An aspartate lies among largely nonpolar neighbors on a strand of this target, a plant germin-like protein, placing a negative charge beside exposed phenylalanine and isoleucine side chains. The binder facing it is a nanobody. Every structure here is a prediction, and each binding outcome comes from scoring the modelled interface, not from measurement.

Target sequence: MALLQYPPGTVNPPHTHPRGTELLFIIEGTLEVGLVDTTNKLFTNVLYKGDIFAFPKGLVHFQINNDKYQTVTALAAFSSSNAGLVRLPNTLFNSSAPISDEVLEISFGVSGDVVKALRAQFA

Starting nanobody: QVQLVESGGGLVRTGGSLRLSCAASGSINSDYTMKWYRQAPGLQREWIATISSFGFVGYASSVEGRFTGSRENEETVYLYLNNLEPEDTAVYYCEVKHIFRFESYWGQGTQVTVSS

This is the structural model for those sequences.
Amino acid sequence: MALLQYPPGTVNPPHTHPRGTELLFIIEGTLEVGLVDTTNKLFTNVLYKGDIFAFPKGLVHFQINNDKYQTVTALAAFSSSNAGLVRLPNTLFNSSAPISDEVLEISFGVSGDVVKALRAQFA
Amino acid sequence: QVQLVESGGGLVRTGGSLRLSCAASGSINSDYTMKWYRQAPGLQREWIATISSFGFVGYASSVEGRFTGSRENEETVYLYLNNLEPEDTAVYYCEVKHIFRFESYWGQGTQVTVSS
Repeated sequence: MALLQYPPGTVNPPHTHPRGTELLFIIEGTLEVGLVDTTNKLFTNVLYKGDIFAFPKGLVHFQINNDKYQTVTALAAFSSSNAGLVRLPNTLFNSSAPISDEVLEISFGVSGDVVKALRAQFA
Repeated sequence: QVQLVESGGGLVRTGGSLRLSCAASGSINSDYTMKWYRQAPGLQREWIATISSFGFVGYASSVEGRFTGSRENEETVYLYLNNLEPEDTAVYYCEVKHIFRFESYWGQGTQVTVSS
């Protein structure tokens, strides 16, 4: 298990745990969470103190603390000691050998200027 | 399907006490969390307590110290309302929420009215 803290106004951006399901228990504060399933359907929930929520293995999910002042404290348990982490913005725009501009431009339907701007956020 | 029935609401004077209950009809088990909300006229629904299947009870700051939640069994929870104030006047709702599935059920609510 891990003790997690989400400072005020922060986002844990869209990510996956490829090899483990995550169970999250809220100790203090209020946390908004989201999950996208394999049909691209978004599920969101507001978790209060005492709530439990499961993020199924491999699915894209995120958390946001919308409170301006209070840190959220939670416990996380994973079904694997090696659940893994794929943080999507970093993987797409800051991989060690970059994904080509052509692939990103076509994949997102955007210009090279937009791709350059996105990469710059992670440099 | 799960159906929820809240009961125990009524009219009480300031400083009084009530016990609300929420009973689920249908199969629920320890994979469900039971929660209390309230809604005053013209306001948004407000979370007030979460009662987990393993005995943890979380409270909103507005009611902590005055309200006590408990779980009698997997299908029934109580909310003890003490030192009631006119601001506690609302319809009180129970929600049953599944930990692992996107599955939630609501009762129709029970009215609590606190007179001065």

Numbering runs sequentially along each chain, not by an antibody convention. At the start, the nanobody's Lys35 (CDR1) and Lys97 (CDR3) both form salt bridges to that aspartate, the target's Asp51. CDR2 covers the target's Phe25 and the stretch from Lys49 to Ile52, with framework Trp47 alongside on the target's Tyr48 and Lys49. CDR3 reaches across to the target's Phe53 and Ala54. This design is the current lead until a mutation improves on it.

## Step 1: Position 58

Mutating glycine 58 to alanine in CDR2 weakens predicted binding. Gly58 only grazes the target's Lys49, and with alanine the complex cannot be modelled with confidence. There may be little room for a methyl group, or the backbone may need glycine's flexibility.

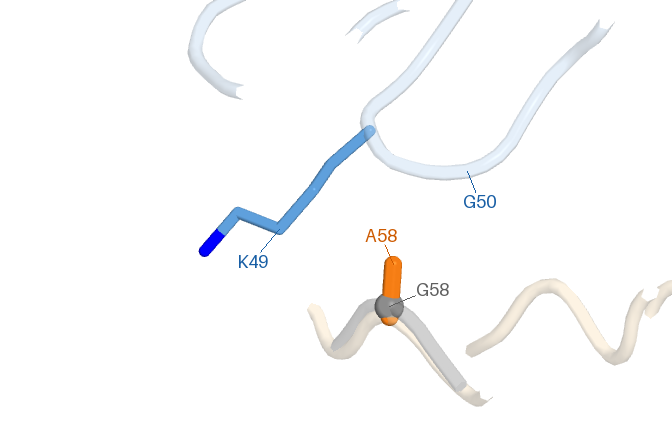
Glycine 58 to alanine, overlaid on the earlier pose near the target's Lys49 and Gly50, with the old side chain gray, the new one orange and target residues blue. Each close-up shows one of several predicted models, with close polar atoms joined by dashes; some don't hold up in repeat predictions, and the text doesn't count them.

## Step 2: Position 54

With phenylalanine 54 to valine, also in CDR2, the design scores below the current lead. The ring rests against the target's Phe25 and Ile52, and the variant has no reliable pose. Valine is hydrophobic but probably too short to cover that patch.

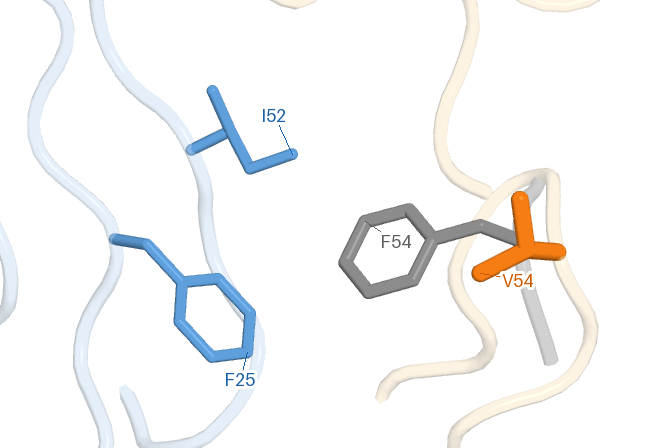
Phenylalanine 54 to valine, overlaid on the earlier pose by the target's Phe25 and Ile52.

## Step 3: Position 54

Phenylalanine 54 to leucine gives a poorer predicted binder. Leucine reaches farther than valine, yet its placement is also uncertain. The target's Phe25 and Ile52 seem to need something beyond hydrophobicity, perhaps a flat ring.

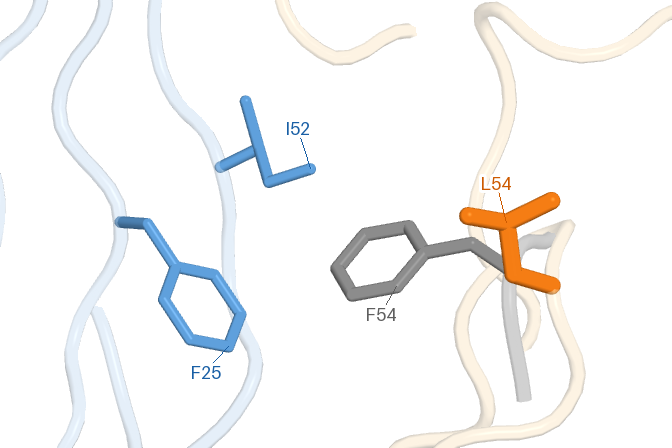
Phenylalanine 54 to leucine, superimposed on the earlier pose with the target's Phe25 and Ile52.

## Step 4: Positions 54 and 58

Combining phenylalanine 54 to asparagine with glycine 58 to alanine makes predicted binding weaker, and no dependable pose emerges. An amide is an unlikely partner for the target's Phe25 and Ile52, but Ala58 is already unfavorable alone, so asparagine's share is unknown.

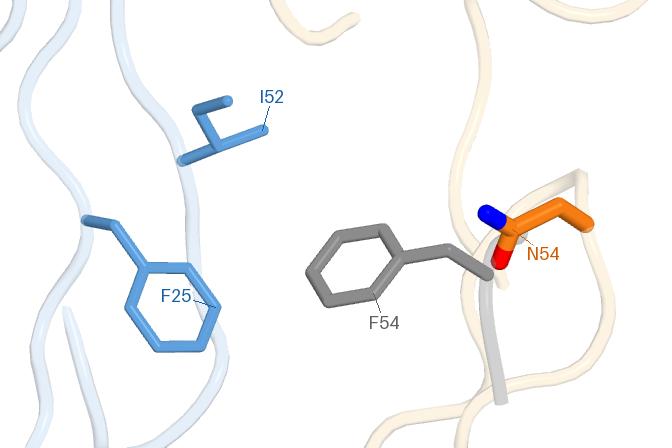
Phenylalanine 54 to asparagine, with the target's Phe25 and Ile52.

## Step 5: Positions 54 and 102

Phenylalanine 54 to tryptophan, together with phenylalanine 102 to glutamate in CDR3, scores below the current lead. Phe102 lies against the target's Leu35, Phe43 and Phe53, where a carboxylate would be costly to bury, while tryptophan may be too large at 54. The model settles on no clear arrangement, and either mutation could be responsible.

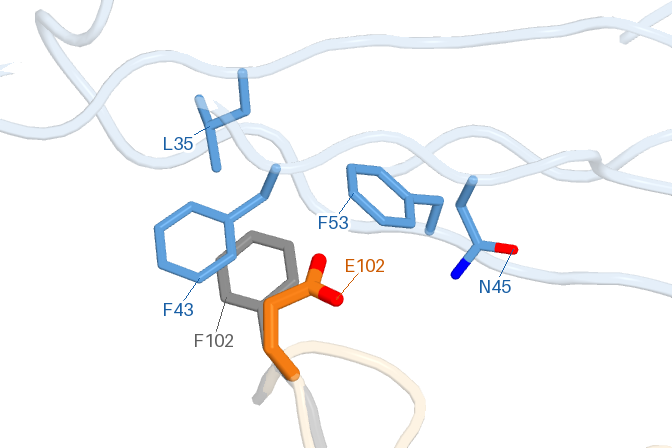
Phenylalanine 102 to glutamate, overlaid on the earlier pose among the target's Leu35, Phe43, Asn45 and Phe53.

## Step 6: Position 97

Changing lysine 97 to phenylalanine in CDR3 makes predicted binding much stronger. The lysine's hydrogen bond to the target's Asn45 and its salt bridge to Asp51 give way to a ring packed against the target's Phe53. The nanobody's Phe102 also gains contact with the target's Pro56. Since Lys35 still pairs with Asp51, burying aromatic surface is probably worth more than a second positive charge. This variant becomes the current lead.

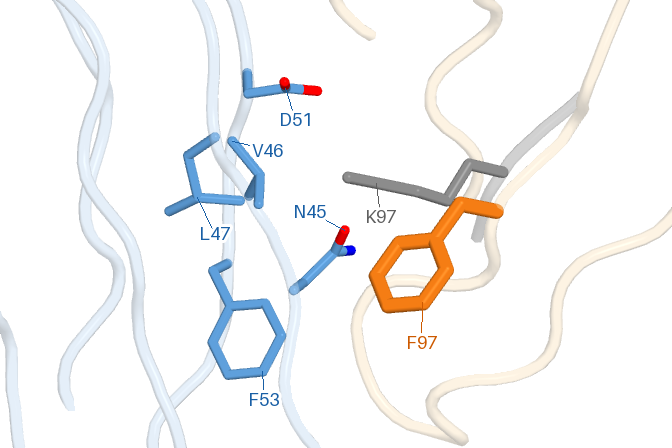
Lysine 97 to phenylalanine, with the target's Asn45, Asp51 and Phe53.

## Step 7: Positions 33 and 52

Threonine 33 to arginine in CDR1, paired with serine 52 to lysine in CDR2, yields a far poorer predicted binder. Thr33 just brushes the target's Asp51 and Ile52, and Ser52 the target's Gly50. The variant cannot be placed convincingly. Despite the nearby aspartate, these long, charged side chains may crowd the interface, though their effects cannot be separated.

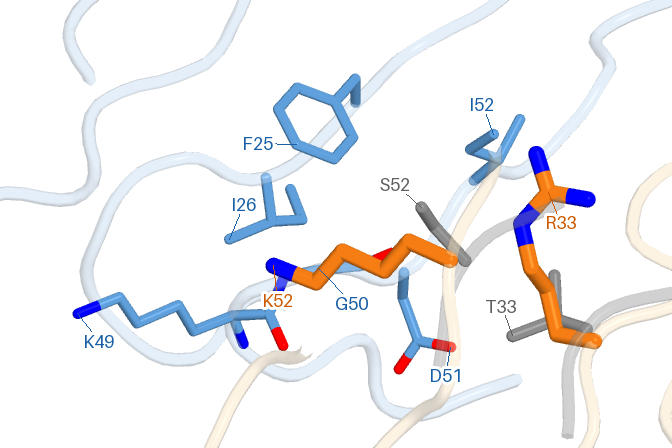
Threonine 33 to arginine and serine 52 to lysine, overlaid on the earlier pose near the target's Gly50, Asp51 and Ile52.

## Step 8: Position 54

Predicted binding is weaker with phenylalanine 54 to tyrosine. The ring comes away from the target's Phe25 and keeps only a glancing contact with Ile52. A backbone hydrogen bond present in the current lead, between the nanobody's Ile99 and the target's Ala54, also disappears. The added hydroxyl apparently keeps the ring from seating on this nonpolar patch.

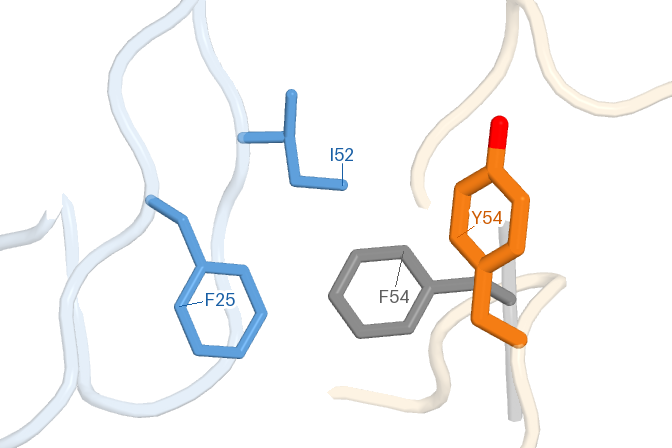
Phenylalanine 54 to tyrosine, beside the target's Phe25 and Ile52.

## Step 9: Position 33

The threonine 33 to isoleucine variant scores below the current lead. Isoleucine packs against the target's Ile52, where threonine only skims it and Asp51. That looks like a gain, and the contacts do not explain the result.

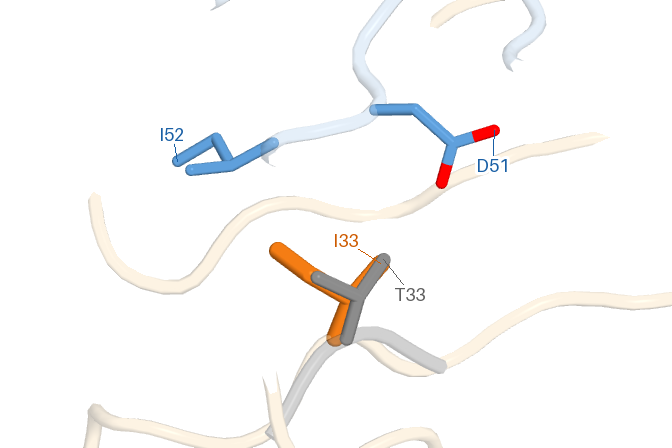
Threonine 33 to isoleucine, with the target's Asp51 and Ile52.

## Step 10: Position 58

Glycine 58 to aspartate weakens predicted binding sharply. A carboxylate might in principle pair with the target's Lys49, but no trustworthy pose results. As with alanine, simply adding a side chain may be the difficulty.

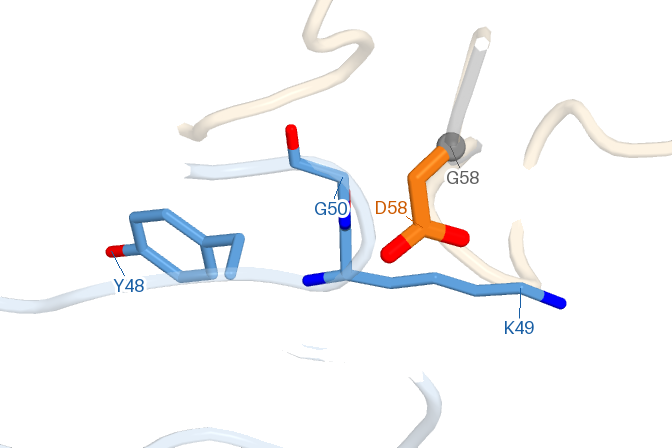
Glycine 58 to aspartate, overlaid on the earlier pose near the target's Tyr48, Lys49 and Gly50.

## Step 11: Positions 35 and 97

With lysine 35 to tyrosine and phenylalanine 97 to glutamine, the design scores far below the current lead. The pair removes both the charge that meets the target's Asp51 and the ring that meets its Phe53. The binding mode becomes uncertain, and either loss could account for that.

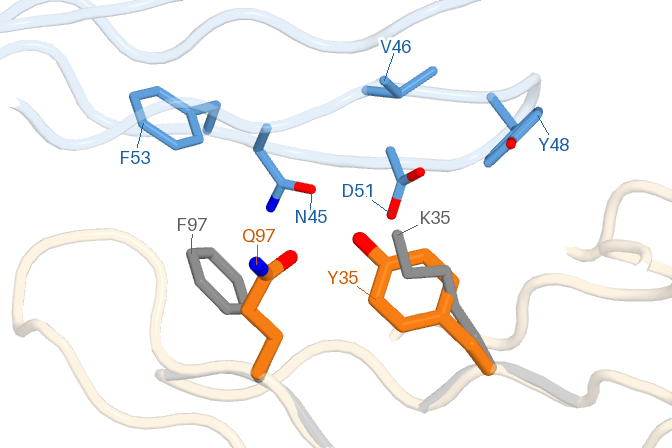
Lysine 35 to tyrosine and phenylalanine 97 to glutamine, superimposed on the earlier pose by the target's Asn45, Asp51 and Phe53.

## Step 12: Position 54

Phenylalanine 54 to lysine makes a much poorer predicted binder, with no well-defined pose. The target's Phe25 and Ile52 offer no countercharge, so lysine probably adds a burial penalty to the loss of the ring.

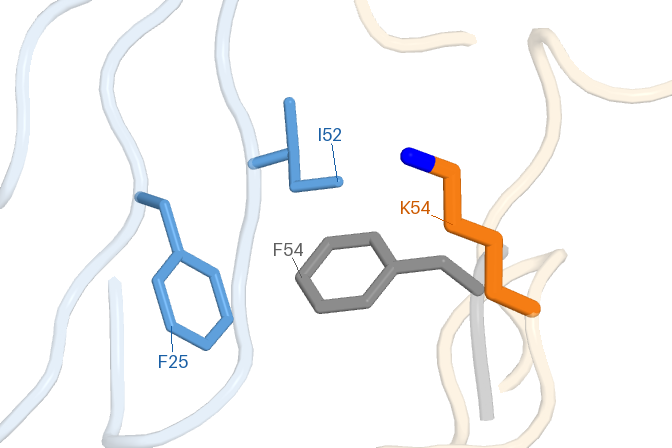
Phenylalanine 54 to lysine, overlaid on the earlier pose with the target's Phe25 and Ile52.

## Step 13: Position 58

After glycine 58 to glutamate, predicted binding is much weaker. Extra reach toward the target's Lys49 does not deliver a credible complex. Alanine, aspartate and glutamate together suggest that this position tolerates side chains poorly, and acidic ones especially so.

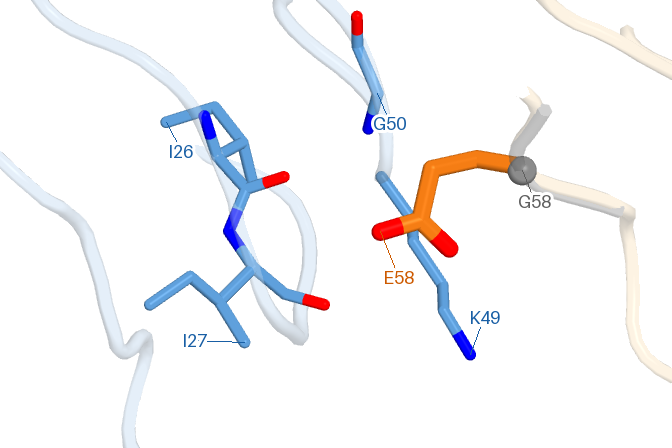
Glycine 58 to glutamate, overlaid on the earlier pose near the target's Ile27, Lys49 and Gly50.

## Step 14: Position 56

Mutating phenylalanine 56 to methionine in CDR2 drops the design far below the current lead. The ring spans the target's Phe25, Lys49 and Gly50, whereas methionine holds only Phe25. The nanobody's Phe54 also loses the target's Phe25, and Ile99 loses its backbone hydrogen bond to the target's Ala54. A broad, rigid ring here seems to steady the neighboring contacts.

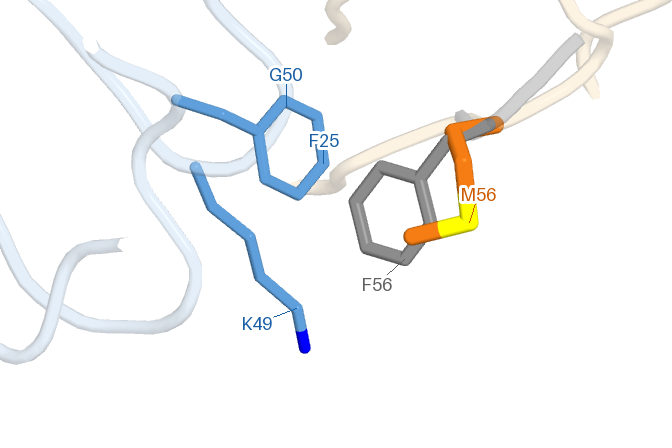
Phenylalanine 56 to methionine, with the target's Phe25, Lys49 and Gly50.

## Step 15: Positions 52 and 53

Serine 52 to glutamine with serine 53 to tryptophan, both in CDR2, gives a better predicted binder. Where Ser52 hardly reaches the target's Gly50, glutamine hydrogen-bonds to its backbone and packs against the target's Ile52. The nanobody's residue 53 has no consistent target contact before or after. Glutamine offers the more visible explanation, but neither mutation is tested alone, and both enter the current lead.

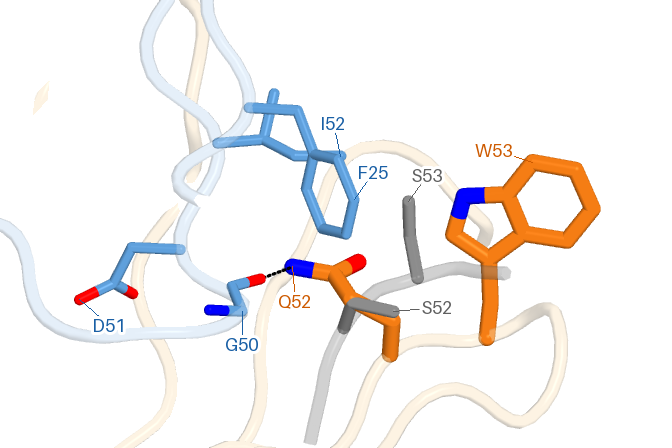
Serine 52 to glutamine and serine 53 to tryptophan, with the target's Phe25, Gly50, Asp51 and Ile52.

## Step 16: Position 50

Threonine 50 to isoleucine in CDR2 leaves predicted binding far weaker. In the current lead, Thr50 hydrogen-bonds to the backbone of the target's Lys49 and lies against Gly50 and Asp51. Isoleucine keeps that packing and adds the target's Tyr48, but has no hydroxyl for the bond. The Ile99 backbone bond to the target's Ala54 goes too, suggesting that the extra bulk shifts the nanobody.

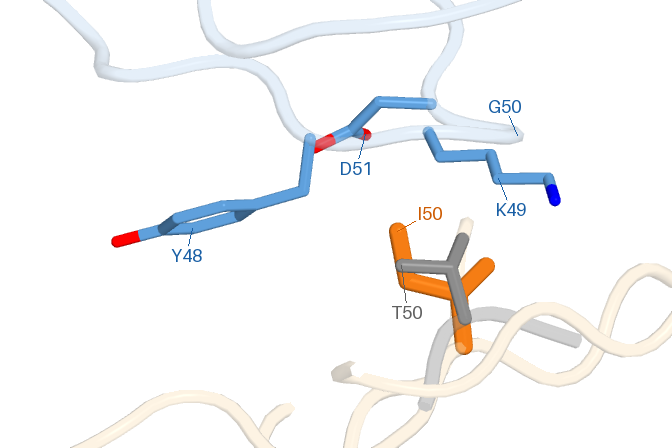
Threonine 50 to isoleucine, against the target's Tyr48, Lys49, Gly50 and Asp51.

## Step 17: Positions 35 and 97

Lysine 35 to glutamine plus phenylalanine 97 to isoleucine scores far below the current lead, and the pose is unresolved. Glutamine cannot form a salt bridge with the target's Asp51, and isoleucine offers the target's Phe53 no ring. As in step 11, the individual costs are unknown.

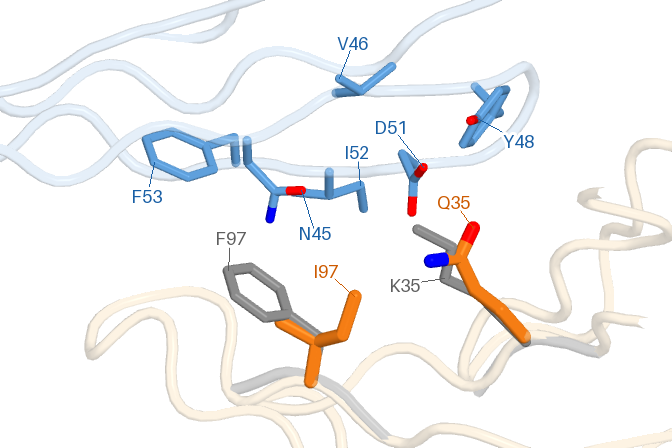
Lysine 35 to glutamine and phenylalanine 97 to isoleucine, overlaid on the earlier pose near the target's Asp51, Ile52 and Phe53.

## Step 18: Position 102

Predicted binding is stronger with phenylalanine 102 to histidine. Histidine keeps the packing on the target's Phe53 and Pro56, gives up Leu35 and Phe43, and adds a hydrogen bond to the backbone of the target's Ala54. A ring that can both pack and hydrogen-bond seems to suit this spot. Thr50 loses its bond to the target's Lys49 backbone, so that bond alone probably does not explain step 16. His102 is carried into the current lead.

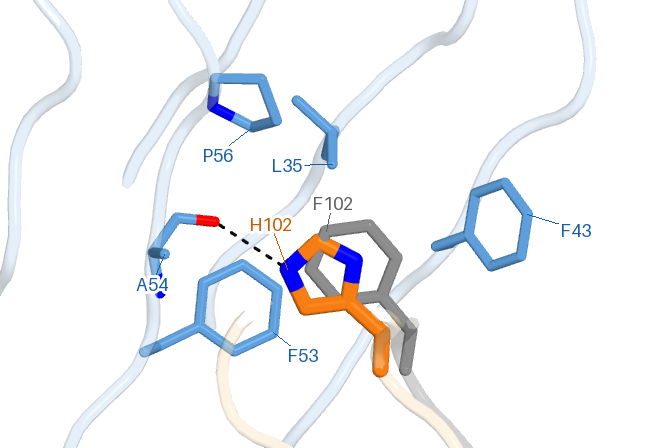
Phenylalanine 102 to histidine, with the target's Leu35, Phe43, Phe53, Ala54 and Pro56.

## Step 19: Positions 35 and 100

Lysine 35 to arginine, combined with phenylalanine 100 to alanine in CDR3, is a poorer predicted binder. Arginine keeps the salt bridge to the target's Asp51 and adds a hydrogen bond to Asn45, though lysine's packing on Asp51 is lost. Phe100 covers the target's Leu23 and Ala54, while alanine scarcely reaches Ala54. Elsewhere, the nanobody's Ile99 gains the target's Phe53 and its Phe54 loses the target's Ile52. The missing ring is a plausible cause, but arginine may contribute.

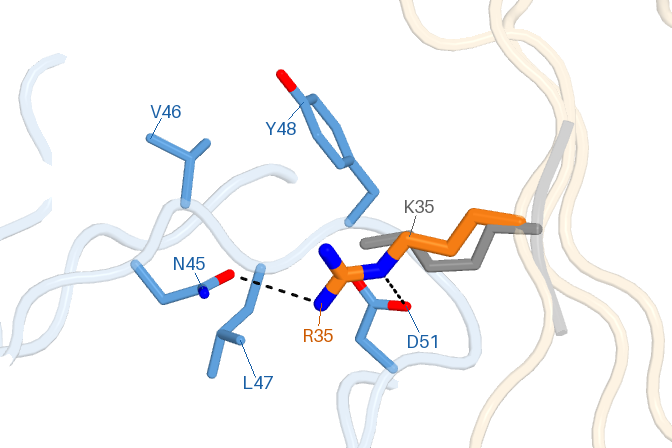
Lysine 35 to arginine, near the target's Asn45, Tyr48 and Asp51.

## The resulting design

The best design is the one from step 18, carrying Gln52, Trp53, Phe97 and His102. It scores far above the starting nanobody, and its interface is predicted with confidence.

Final nanobody: QVQLVESGGGLVRTGGSLRLSCAASGSINSDYTMKWYRQAPGLQREWIATIQWFGFVGYASSVEGRFTGSRENEETVYLYLNNLEPEDTAVYYCEVFHIFRHESYWGQGTQVTVSS

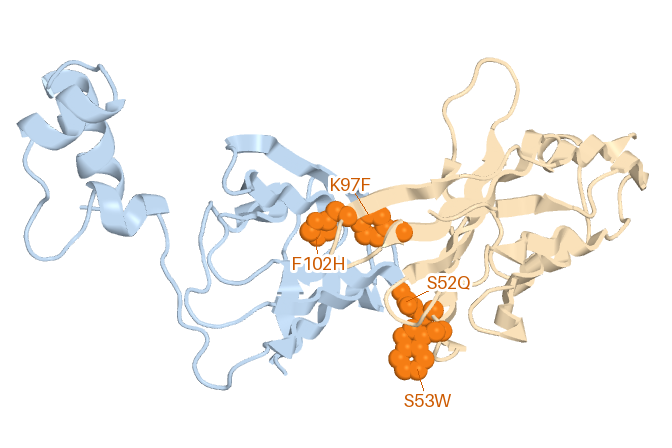
The whole final complex, with the target pale blue, the nanobody pale orange and side chains that differ from the start as orange spheres.

## What this target wants

The predictions favor rings on the target's nonpolar surface. The nanobody's Phe54 and Phe56 share the target's Phe25, and no replacement tried at either position does as well. Phe97 on the target's Phe53 brings the largest predicted gain. Ile99 and Phe100 extend the packing over the target's Ile52, Ala54 and Leu23, while Trp47 meets the target's Tyr48.

The favored polar contacts are selective. Lys35 supplies the positive charge for the target's Asp51, although it is never mutated alone. Hydrogen bonds go to the target's backbone: from Gln52, introduced alongside Trp53, to Gly50, and from His102 and the Ile99 main chain to Ala54.

The models also favor glycine at nanobody position 58 and threonine at 33 and 50. They argue against acidic residues at 58, aliphatic or polar substitutes at 54, methionine at 56, and the pairing of long basic side chains at 33 and 52.